Stepwise substitutions in a minibinder against a Clostridium cysteine-rich protein

A tyrosine at the edge of a cysteine-rich loop marked the site examined on the target, a cysteine-rich VLP domain-containing protein from Clostridium. Beside it lay a helical surface of methionines and aromatic residues. Structures and effects on binding alike were computed by a prediction model, and none was measured.

Target sequence: MENRFCKKCLMNEVMGQAEYKHMQDYISNIDSFIKTEEKDYKERLGICMDCDNLINGMCKLCGCYVEMRAAVKKNYCPNIERKWDKIS

Starting binder, 72 residues: NKKKKKIKKILKEQLEKIIPDHDEEAKFLISLLEDSEKYIDFVMKRLKRILKYKAKKDPKYKEFLKILEELQ

The predicted pose of the binder on its target:
Amino acid sequence: MENRFCKKCLMNEVMGQAEYKHMQDYISNIDSFIKTEEKDYKERLGICMDCDNLINGMCKLCGCYVEMRAAVKKNYCPNIERKWDKIS
Amino acid sequence: NKKKKKIKKILKEQLEKIIPDHDEEAKFLISLLEDSEKYIDFVMKRLKRILKYKAKKDPKYKEFLKILEELQ
């Protein structure tokens, strides 16, 4: 599945099908108290999809998969501009 | 397969050391390793990426990265 550089890819476009399925299952099982609600999750991902720091499904500022980082309420965009912030 | 079992153990130990900062991603990667040895290469690549990021801020992670690179 490895290709060249893909700036706007998400994990389903840069990882194997089995790994992505496992990641989706992991996220779906995150404790609802910790897990970002669907509306906020989609908003966070939309922001990352338009961000120049998105490389191969990861933010190049922190090295995190954005689909995973965005799924956790307490996480925030690592950019100094904080394009999205933690949710308490 | 003793080589893969040793590599899996080292990867799990390294992942546990980063949990304070990357808790959900580290736990996800551990769950992959516990599911199947077929994920070793994926997890190793991912952990190396995380450690390269962390080593920019804290030199102790350069030692961890060296350990992974020597597993090749």
């Amino acid at each position: 599945m490895e290709n060249r550089f893909c700036k706007k890819c998400l994990m389903n476009e840069v990882m194997g099908q089995a790994e992505y399925k496992h990641m989706q299952d992991y996220i779906s099982n995150i404790d609802s108290f910790i897990k970002t609600e669907e509306k906020d999750y989609k908003e966070r991902l939309g922001i990352c999809m338009d961000c120049d720091n998105l490389i191969n499904g990861m933010c190049k500022l922190c090295g995190c998969y954005v689909e995973m980082r965005a799924a956790v309420k307490k996480n925030y965009c690592p950019n100094i501009e904080r394009k999205w912030d933690k949710i308490s | 397969n003793k080589k893969k079992k040793k590599i899996k153990k080292i990867l799990k130990e390294q992942l546990e050391k980063i949990i304070p900062d990357h808790d959900e991603e580290a736990k996800f990667l551990i769950s992959l390793l516990e599911d199947s040895e077929k994920y070793i290469d994926f997890v190793m690549k991912r952990l190396k990426r995380i450690l390269k990021y962390k080593a920019k801020k804290d030199p102790k992670y350069k030692e961890f990265l060296k350990i992974l690179e020597e597993l090749q």

The binder faced the site mainly with its second and third helices. Each step was applied to the best design so far, the incumbent, and compared with it. Substitutions always refer to the binder.

Step 1 combined D23N and D35E in helix 2, where D23 formed a salt bridge with target K74 and D35 touched target H22. The predicted binding call was no change, and the incumbent stayed. N23 had no steady partner, while E35 still met the histidine, suggesting that the salt bridge was dispensable.

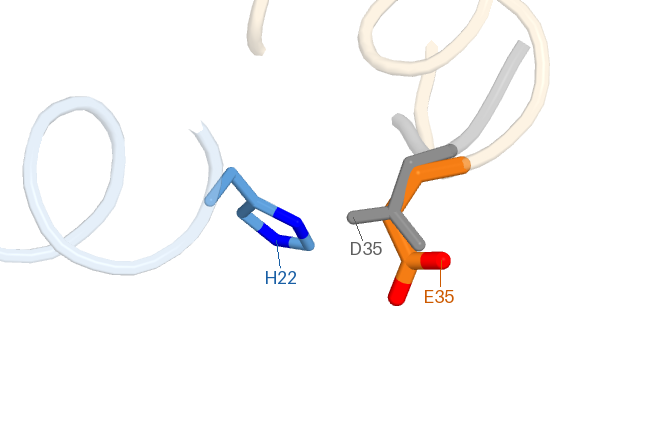
D35E beside target H22, with the old side chain gray, the new one orange and target residues blue. The close-ups each come from a single predicted structure, whose polar contacts are dashed; the text follows the consensus of the predictions, so the two can differ.

Step 2 introduced H22Q in a binder loop, where the histidine rested against target C64. The predicted outcome, relative to the incumbent, was a gain, and the substitution was kept. Q22 lay against target K74 instead, an exchange that did not by itself explain the improvement.

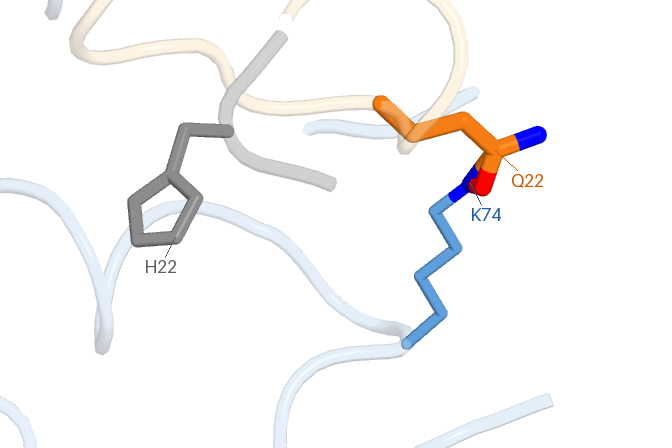
H22Q near target K74, with the earlier binder overlaid on the new pose.

Step 3 combined E24H in helix 2 with R46E and Y53F in helix 3. E24 had hydrogen-bonded to target Y26 and touched V72, R46 had bonded to the target G63 backbone and touched Y65, and Y53 had covered target K60 through G63. The set yielded a tighter binder in the model and was carried forward. H24 kept the bond to target Y26, E46 bonded to target Y65, and F53 contacted target M58, K60 and G63. Binder Q22 and E25 also gained bonds to the target backbone. Better polar pairing around the loop probably helped, although no substitution could be credited alone.

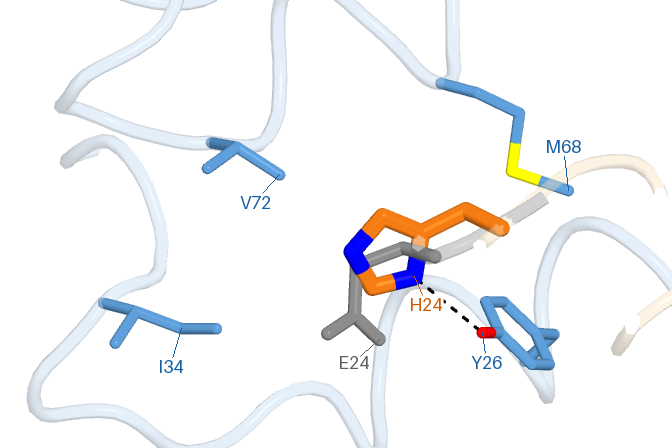
E24H among target Y26, I34, M68 and V72.

Step 4 paired Y39T and F42G in helix 3, where Y39 lay against target A18, E19 and H22, and F42 against target M15 and E19. Predicted binding was severely impaired, and the pair was discarded. Neither replacement held a contact, and binder D35 lost target H22. New contacts elsewhere apparently could not make up for the missing rings, and glycine may also have weakened the helix.

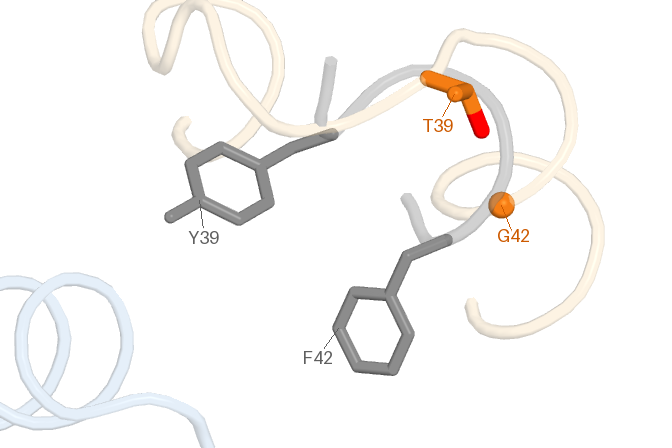
Y39T and F42G, with the earlier binder overlaid on the new pose.

Step 5 made H24S, replacing a histidine hydrogen-bonded to target Y26. The computed call was no change, so H24 remained. Serine touched only target M68, implying that the bond to the tyrosine was not essential.

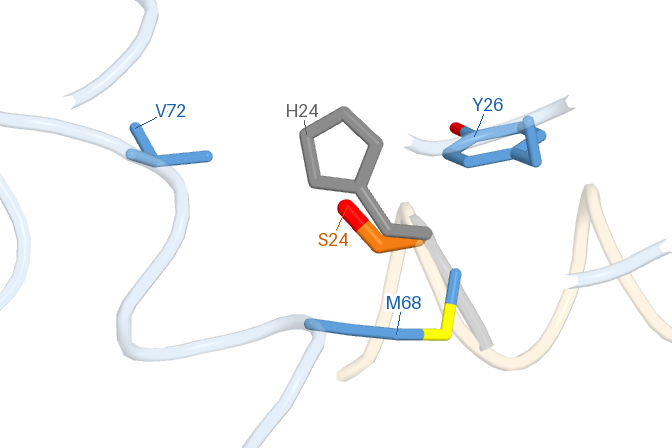
H24S with target Y26, M68 and V72.

Step 6 made K57R in helix 3, where lysine bonded to the target L61 backbone. Against the incumbent, the predicted outcome was a wash, and K57 stayed. Arginine made the same bond, as might be expected of another long hydrogen-bond donor.

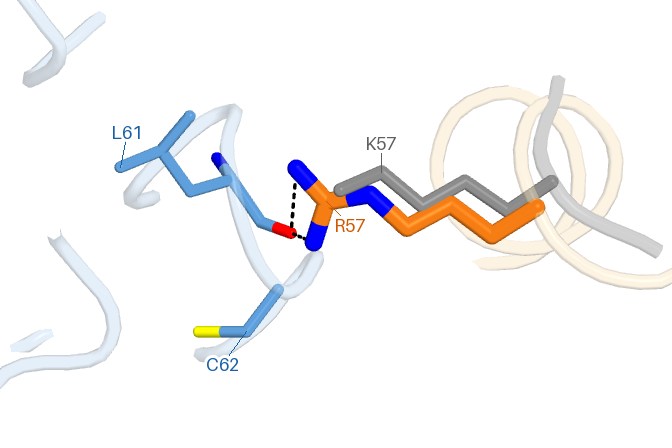
K57R beside target L61 and C62.

Step 7 combined Q22M and Y39N. Q22 had bonded to the target G63 backbone and touched C64, while Y39 had contacted target A18, E19 and H22. The pair yielded a much looser binder in the model and was dropped. Neither new residue engaged steadily, and binder F28 lost target M15 and Y65. As in step 4, removing the ring at position 39 was a plausible cause, though neither step isolated it.

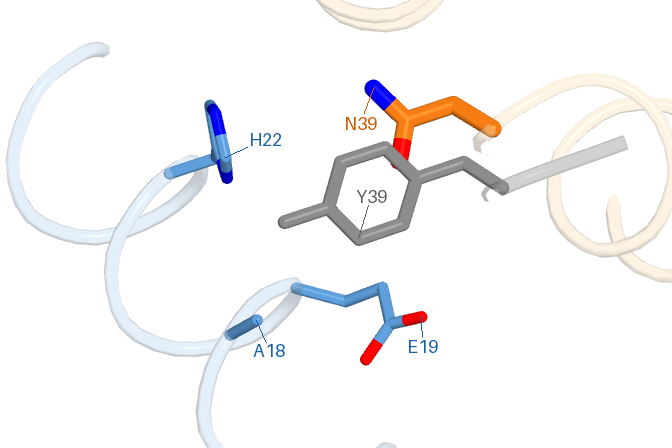
Y39N with target A18, E19 and H22.

Step 8 introduced E25Y, F28D and F53W. In helix 2, E25 had contacted target C64, Y65 and M68, and F28 had nestled among target M15, H22, M23, Y26, Y65 and M68. F53 had rested on the cysteine-rich loop. Predicted binding was severely impaired, and the set was rejected. The model could not place this binder reliably, so its contacts were unknown. A charge in the largely hydrophobic pocket around position 28 was one likely problem.

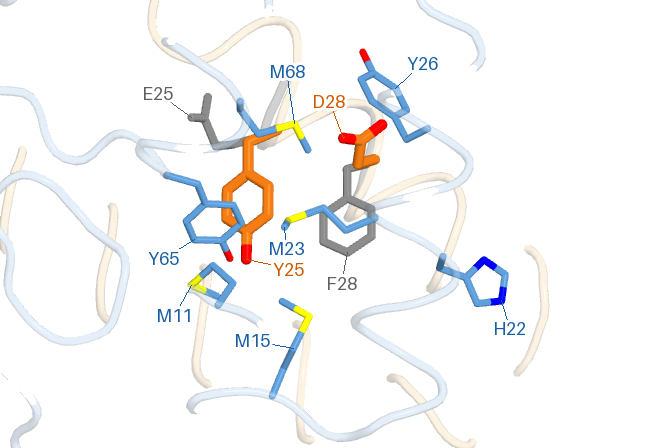
F28D and E25Y overlaid on the earlier design's pose, near target residues including M15, M23, Y26, Y65 and M68.

Step 9 made F42L, replacing the ring against target M15 and E19. The predicted call was no change, and F42 stayed. Leucine only grazed target E19, and several contacts shifted elsewhere, suggesting that this position did not require an aromatic residue.

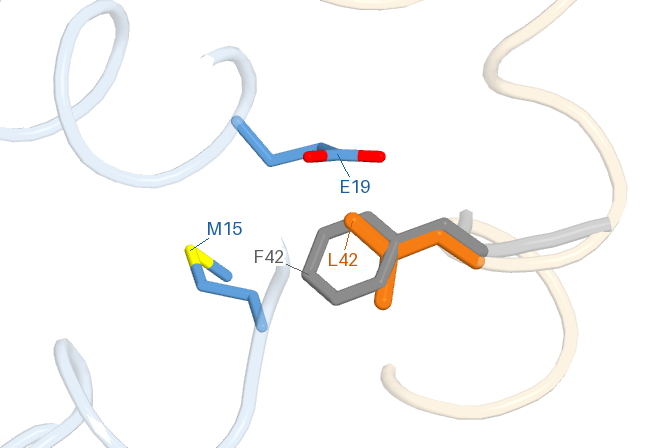
F42L beside target M15 and E19.

Step 10 combined H24F, L29W and R49V. H24 had bonded to target Y26, L29 in helix 2 had brushed target Y65, and R49 in helix 3 had bonded to the backbone of target I55 and N56 while touching M58. The predicted outcome against the incumbent was a loss, and none was kept. F24 spread over target Y26, I30, M68 and V72, W29 met target Y65, and V49 retained only target M58. The added hydrophobic contact may have been outweighed by the lost arginine bonds and a poorer fit of binder F28.

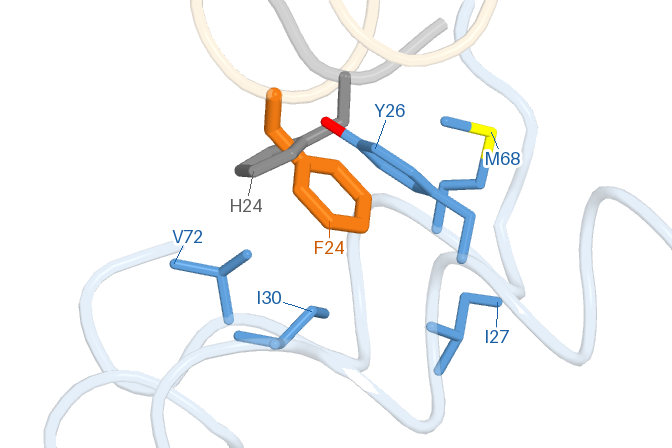
H24F among target Y26, I27, I30, M68 and V72.

Step 11 introduced H24M, F42E and F53G, at positions that had touched, respectively, target Y26, target M15 and E19, and the cysteine-rich loop. The set yielded a far looser binder by prediction and was discarded. No reliable placement emerged. Repulsion between binder E42 and target E19, or removal of the F53 ring, could have contributed.

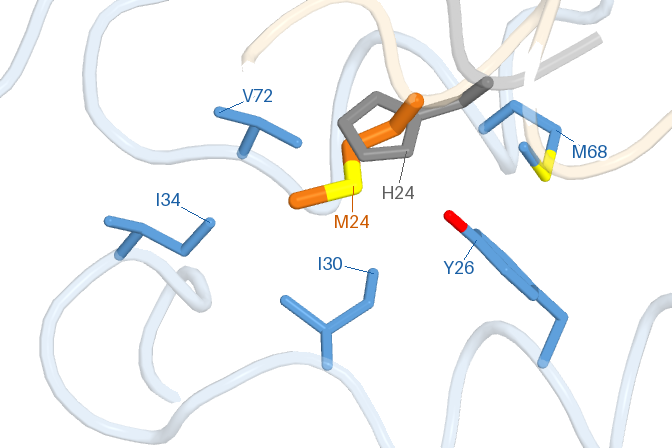
H24M among target Y26, I30, I34, M68 and V72.

Step 12 paired E25Q and I50S. E25 had bonded to the target Y65 backbone and touched C64 and M68, while I50 in helix 3 had touched target M58. Predicted binding was improved, and the variant became the incumbent. Q25 bonded to the backbone of target G63 as well as Y65, and S50 bonded to that glycine while keeping the methionine contact. Binder K54 gained a bond to the target C62 backbone, although binder Q22 lost its own to target G63. The loop's accessible backbone seemed to suit these neutral donors, whose separate effects were unresolved.

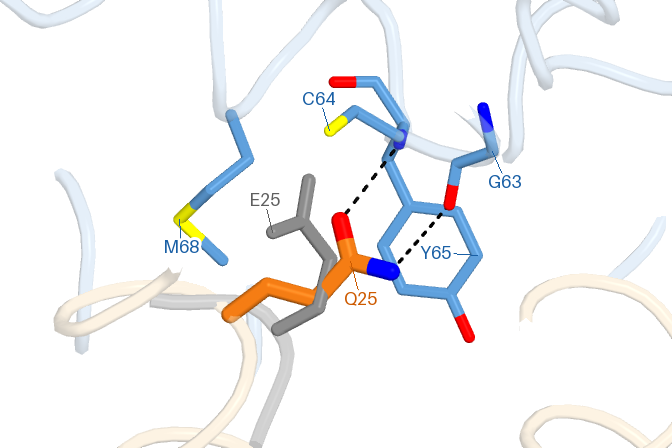
E25Q with target G63, C64, Y65 and M68.

Step 13 made E46W, replacing the glutamate hydrogen-bonded to target Y65. The computed call was a loss, so E46 stayed. Tryptophan touched target M11, M15 and Y65 but lacked that bond, and binder Q25 lost its bond to target G63. Extra bulk apparently could not replace the polar pairing.

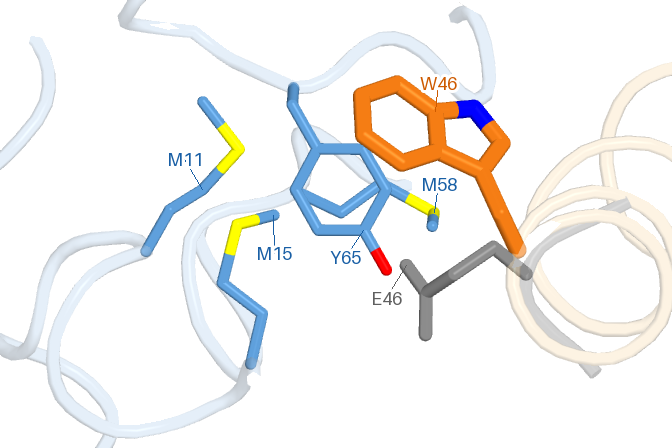
E46W among target M11, M15, M58 and Y65.

Step 14 made K57Q at the lysine bonded to the target L61 backbone. Relative to the incumbent, the predicted outcome was a wash, and it was not adopted. Glutamine kept the bond, suggesting that a positive charge was unnecessary here.

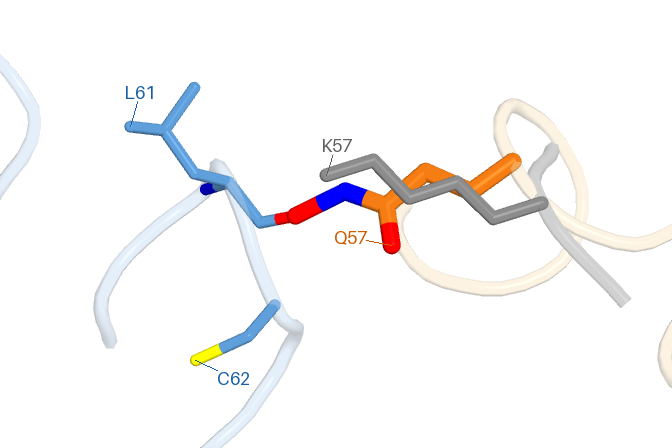
K57Q beside target L61 and C62.

Step 15 made K54R in helix 3, where lysine bonded to the target C62 backbone and touched G63. It yielded a binder predicted to be equivalent to the incumbent, which stayed. Arginine bonded to the backbone of both residues, a benefit perhaps offset by reduced contact of binder D35 and Y39 with target H22.

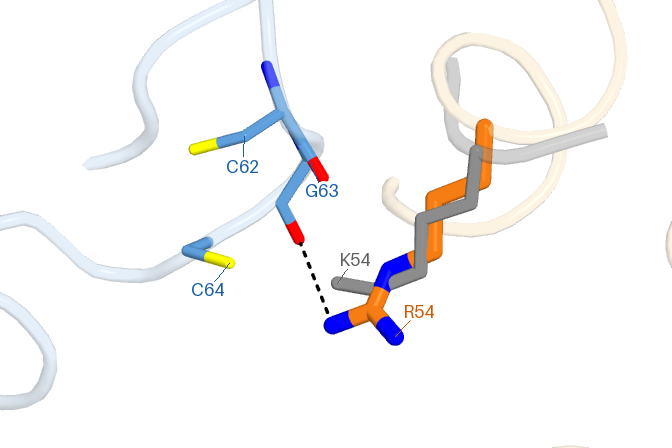
K54R with target C62, G63 and C64.

Step 16 paired Q25W and S50Q. Both old residues had bonded to the target G63 backbone, and Q25 also to that of target Y65. Predicted binding was severely impaired, and the pair was dropped. W25 merely grazed target M68, while Q50 kept its bond but left target M58. Loss of the backbone bonds at position 25 was a likely contributor.

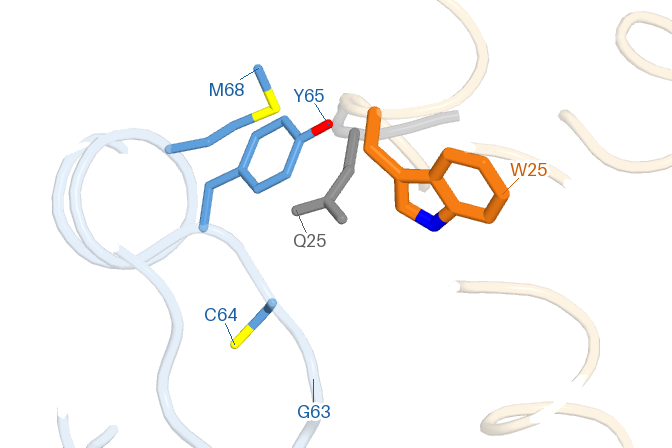
Q25W with target G63, C64, Y65 and M68.

Step 17 combined D35K, E46K and S50M, replacing residues hydrogen-bonded to target H22, Y65 and G63, respectively. The predicted call was a large loss, and the set was rejected. Each replacement still touched its former partner without bonding to it, suggesting that proximity alone was insufficient.

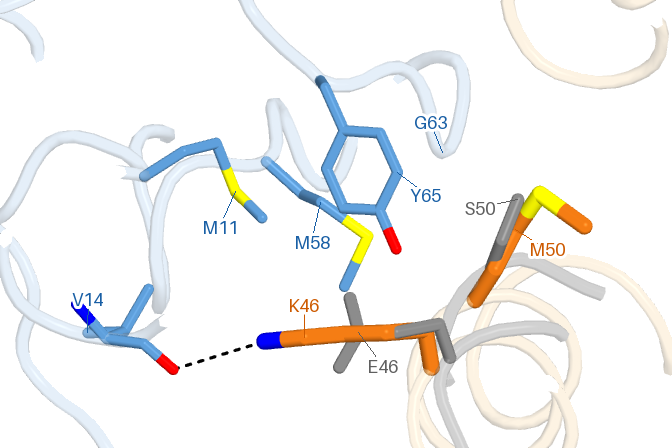
E46K and S50M among target M11, V14, M58, G63 and Y65.

Step 18 made E46Q at the glutamate bonded to target Y65. Compared with the incumbent, the predicted outcome was a loss, and E46 remained. Glutamine only skimmed target M11, V14, M58 and Y65, and binder R49 lost its backbone bonds. Since glutamine and glutamate are similar in size, the carboxylate was probably the better acceptor for the tyrosine hydroxyl.

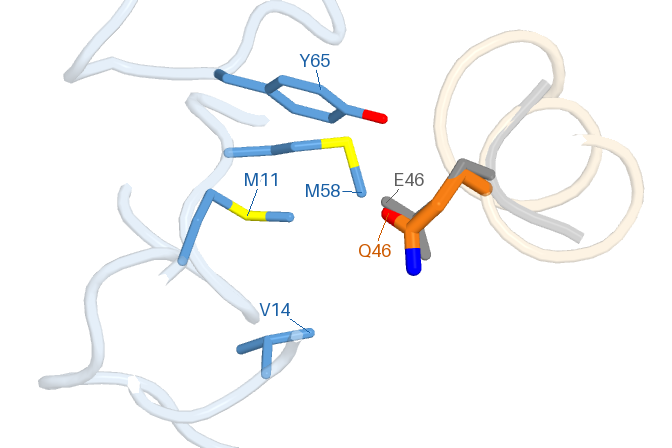
E46Q among target M11, V14, M58 and Y65.

Step 19 introduced Q25L, E46Y and F53S. Q25 had bonded to the target loop backbone and E46 to target Y65, while F53 had covered target M58, K60 and G63. The set yielded a much looser binder in the model and was discarded. L25 had no steady partner, Y46 touched target Y65 without bonding, and S53 scarcely reached the loop. Lost hydrogen bonds and lost ring contact probably both contributed.

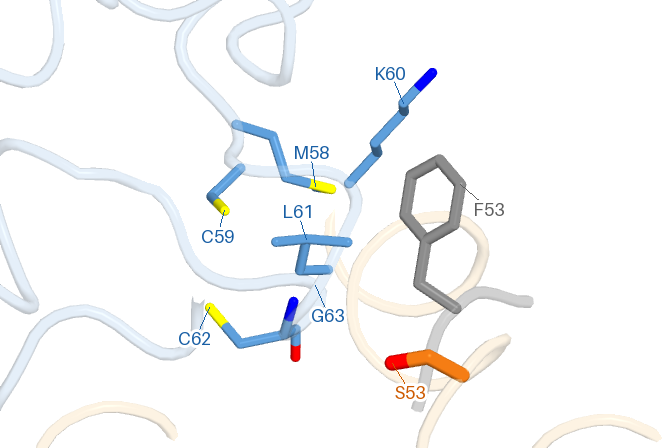
F53S beside target M58 through G63.

The best design overall was that of step 12, carrying H22Q, E24H, E25Q, R46E, I50S and Y53F. Its predicted binding was far better than that of the start, and its interface was modelled with confidence.

Final binder: NKKKKKIKKILKEQLEKIIPDQDHQAKFLISLLEDSEKYIDFVMKELKRSLKFKAKKDPKYKEFLKILEELQ

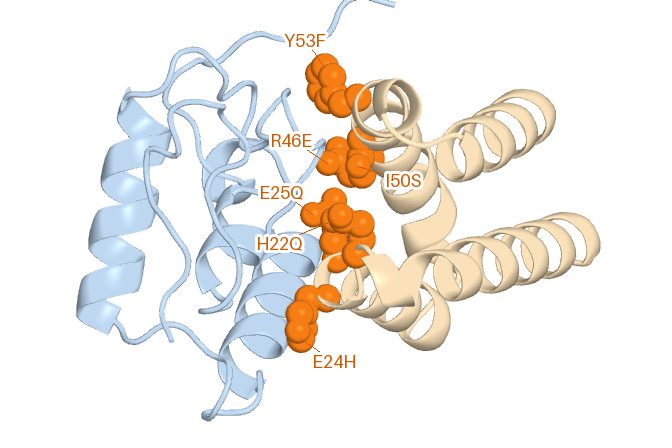
The final complex, with the target pale blue, the binder pale orange and side chains that differ from the start as orange spheres.

The predictions favored a binder that offered rings to the target's helical surface and hydrogen bonds to its cysteine-rich loop. Binder F28 filled the methionine-lined aromatic pocket, Y39 covered target A18, E19 and H22, and F53 lay on the loop, although these rings were only ever replaced alongside other residues. The clearest single preference was for glutamate at position 46, facing target Y65, over glutamine or tryptophan. Along the loop backbone, the model favored the neutral donors Q25 and S50 as a pair, accompanied by binder R49, K54 and K57, and it preferred glutamine to histidine at binder position 22. Serine at 24, leucine at 42 and other long donors at 54 and 57 were tolerated. The predictions disfavored combinations that put acids at 28 or 42, shrank 39 or 53, or traded the polar residues at 25, 46 and 50 for larger or more hydrophobic ones.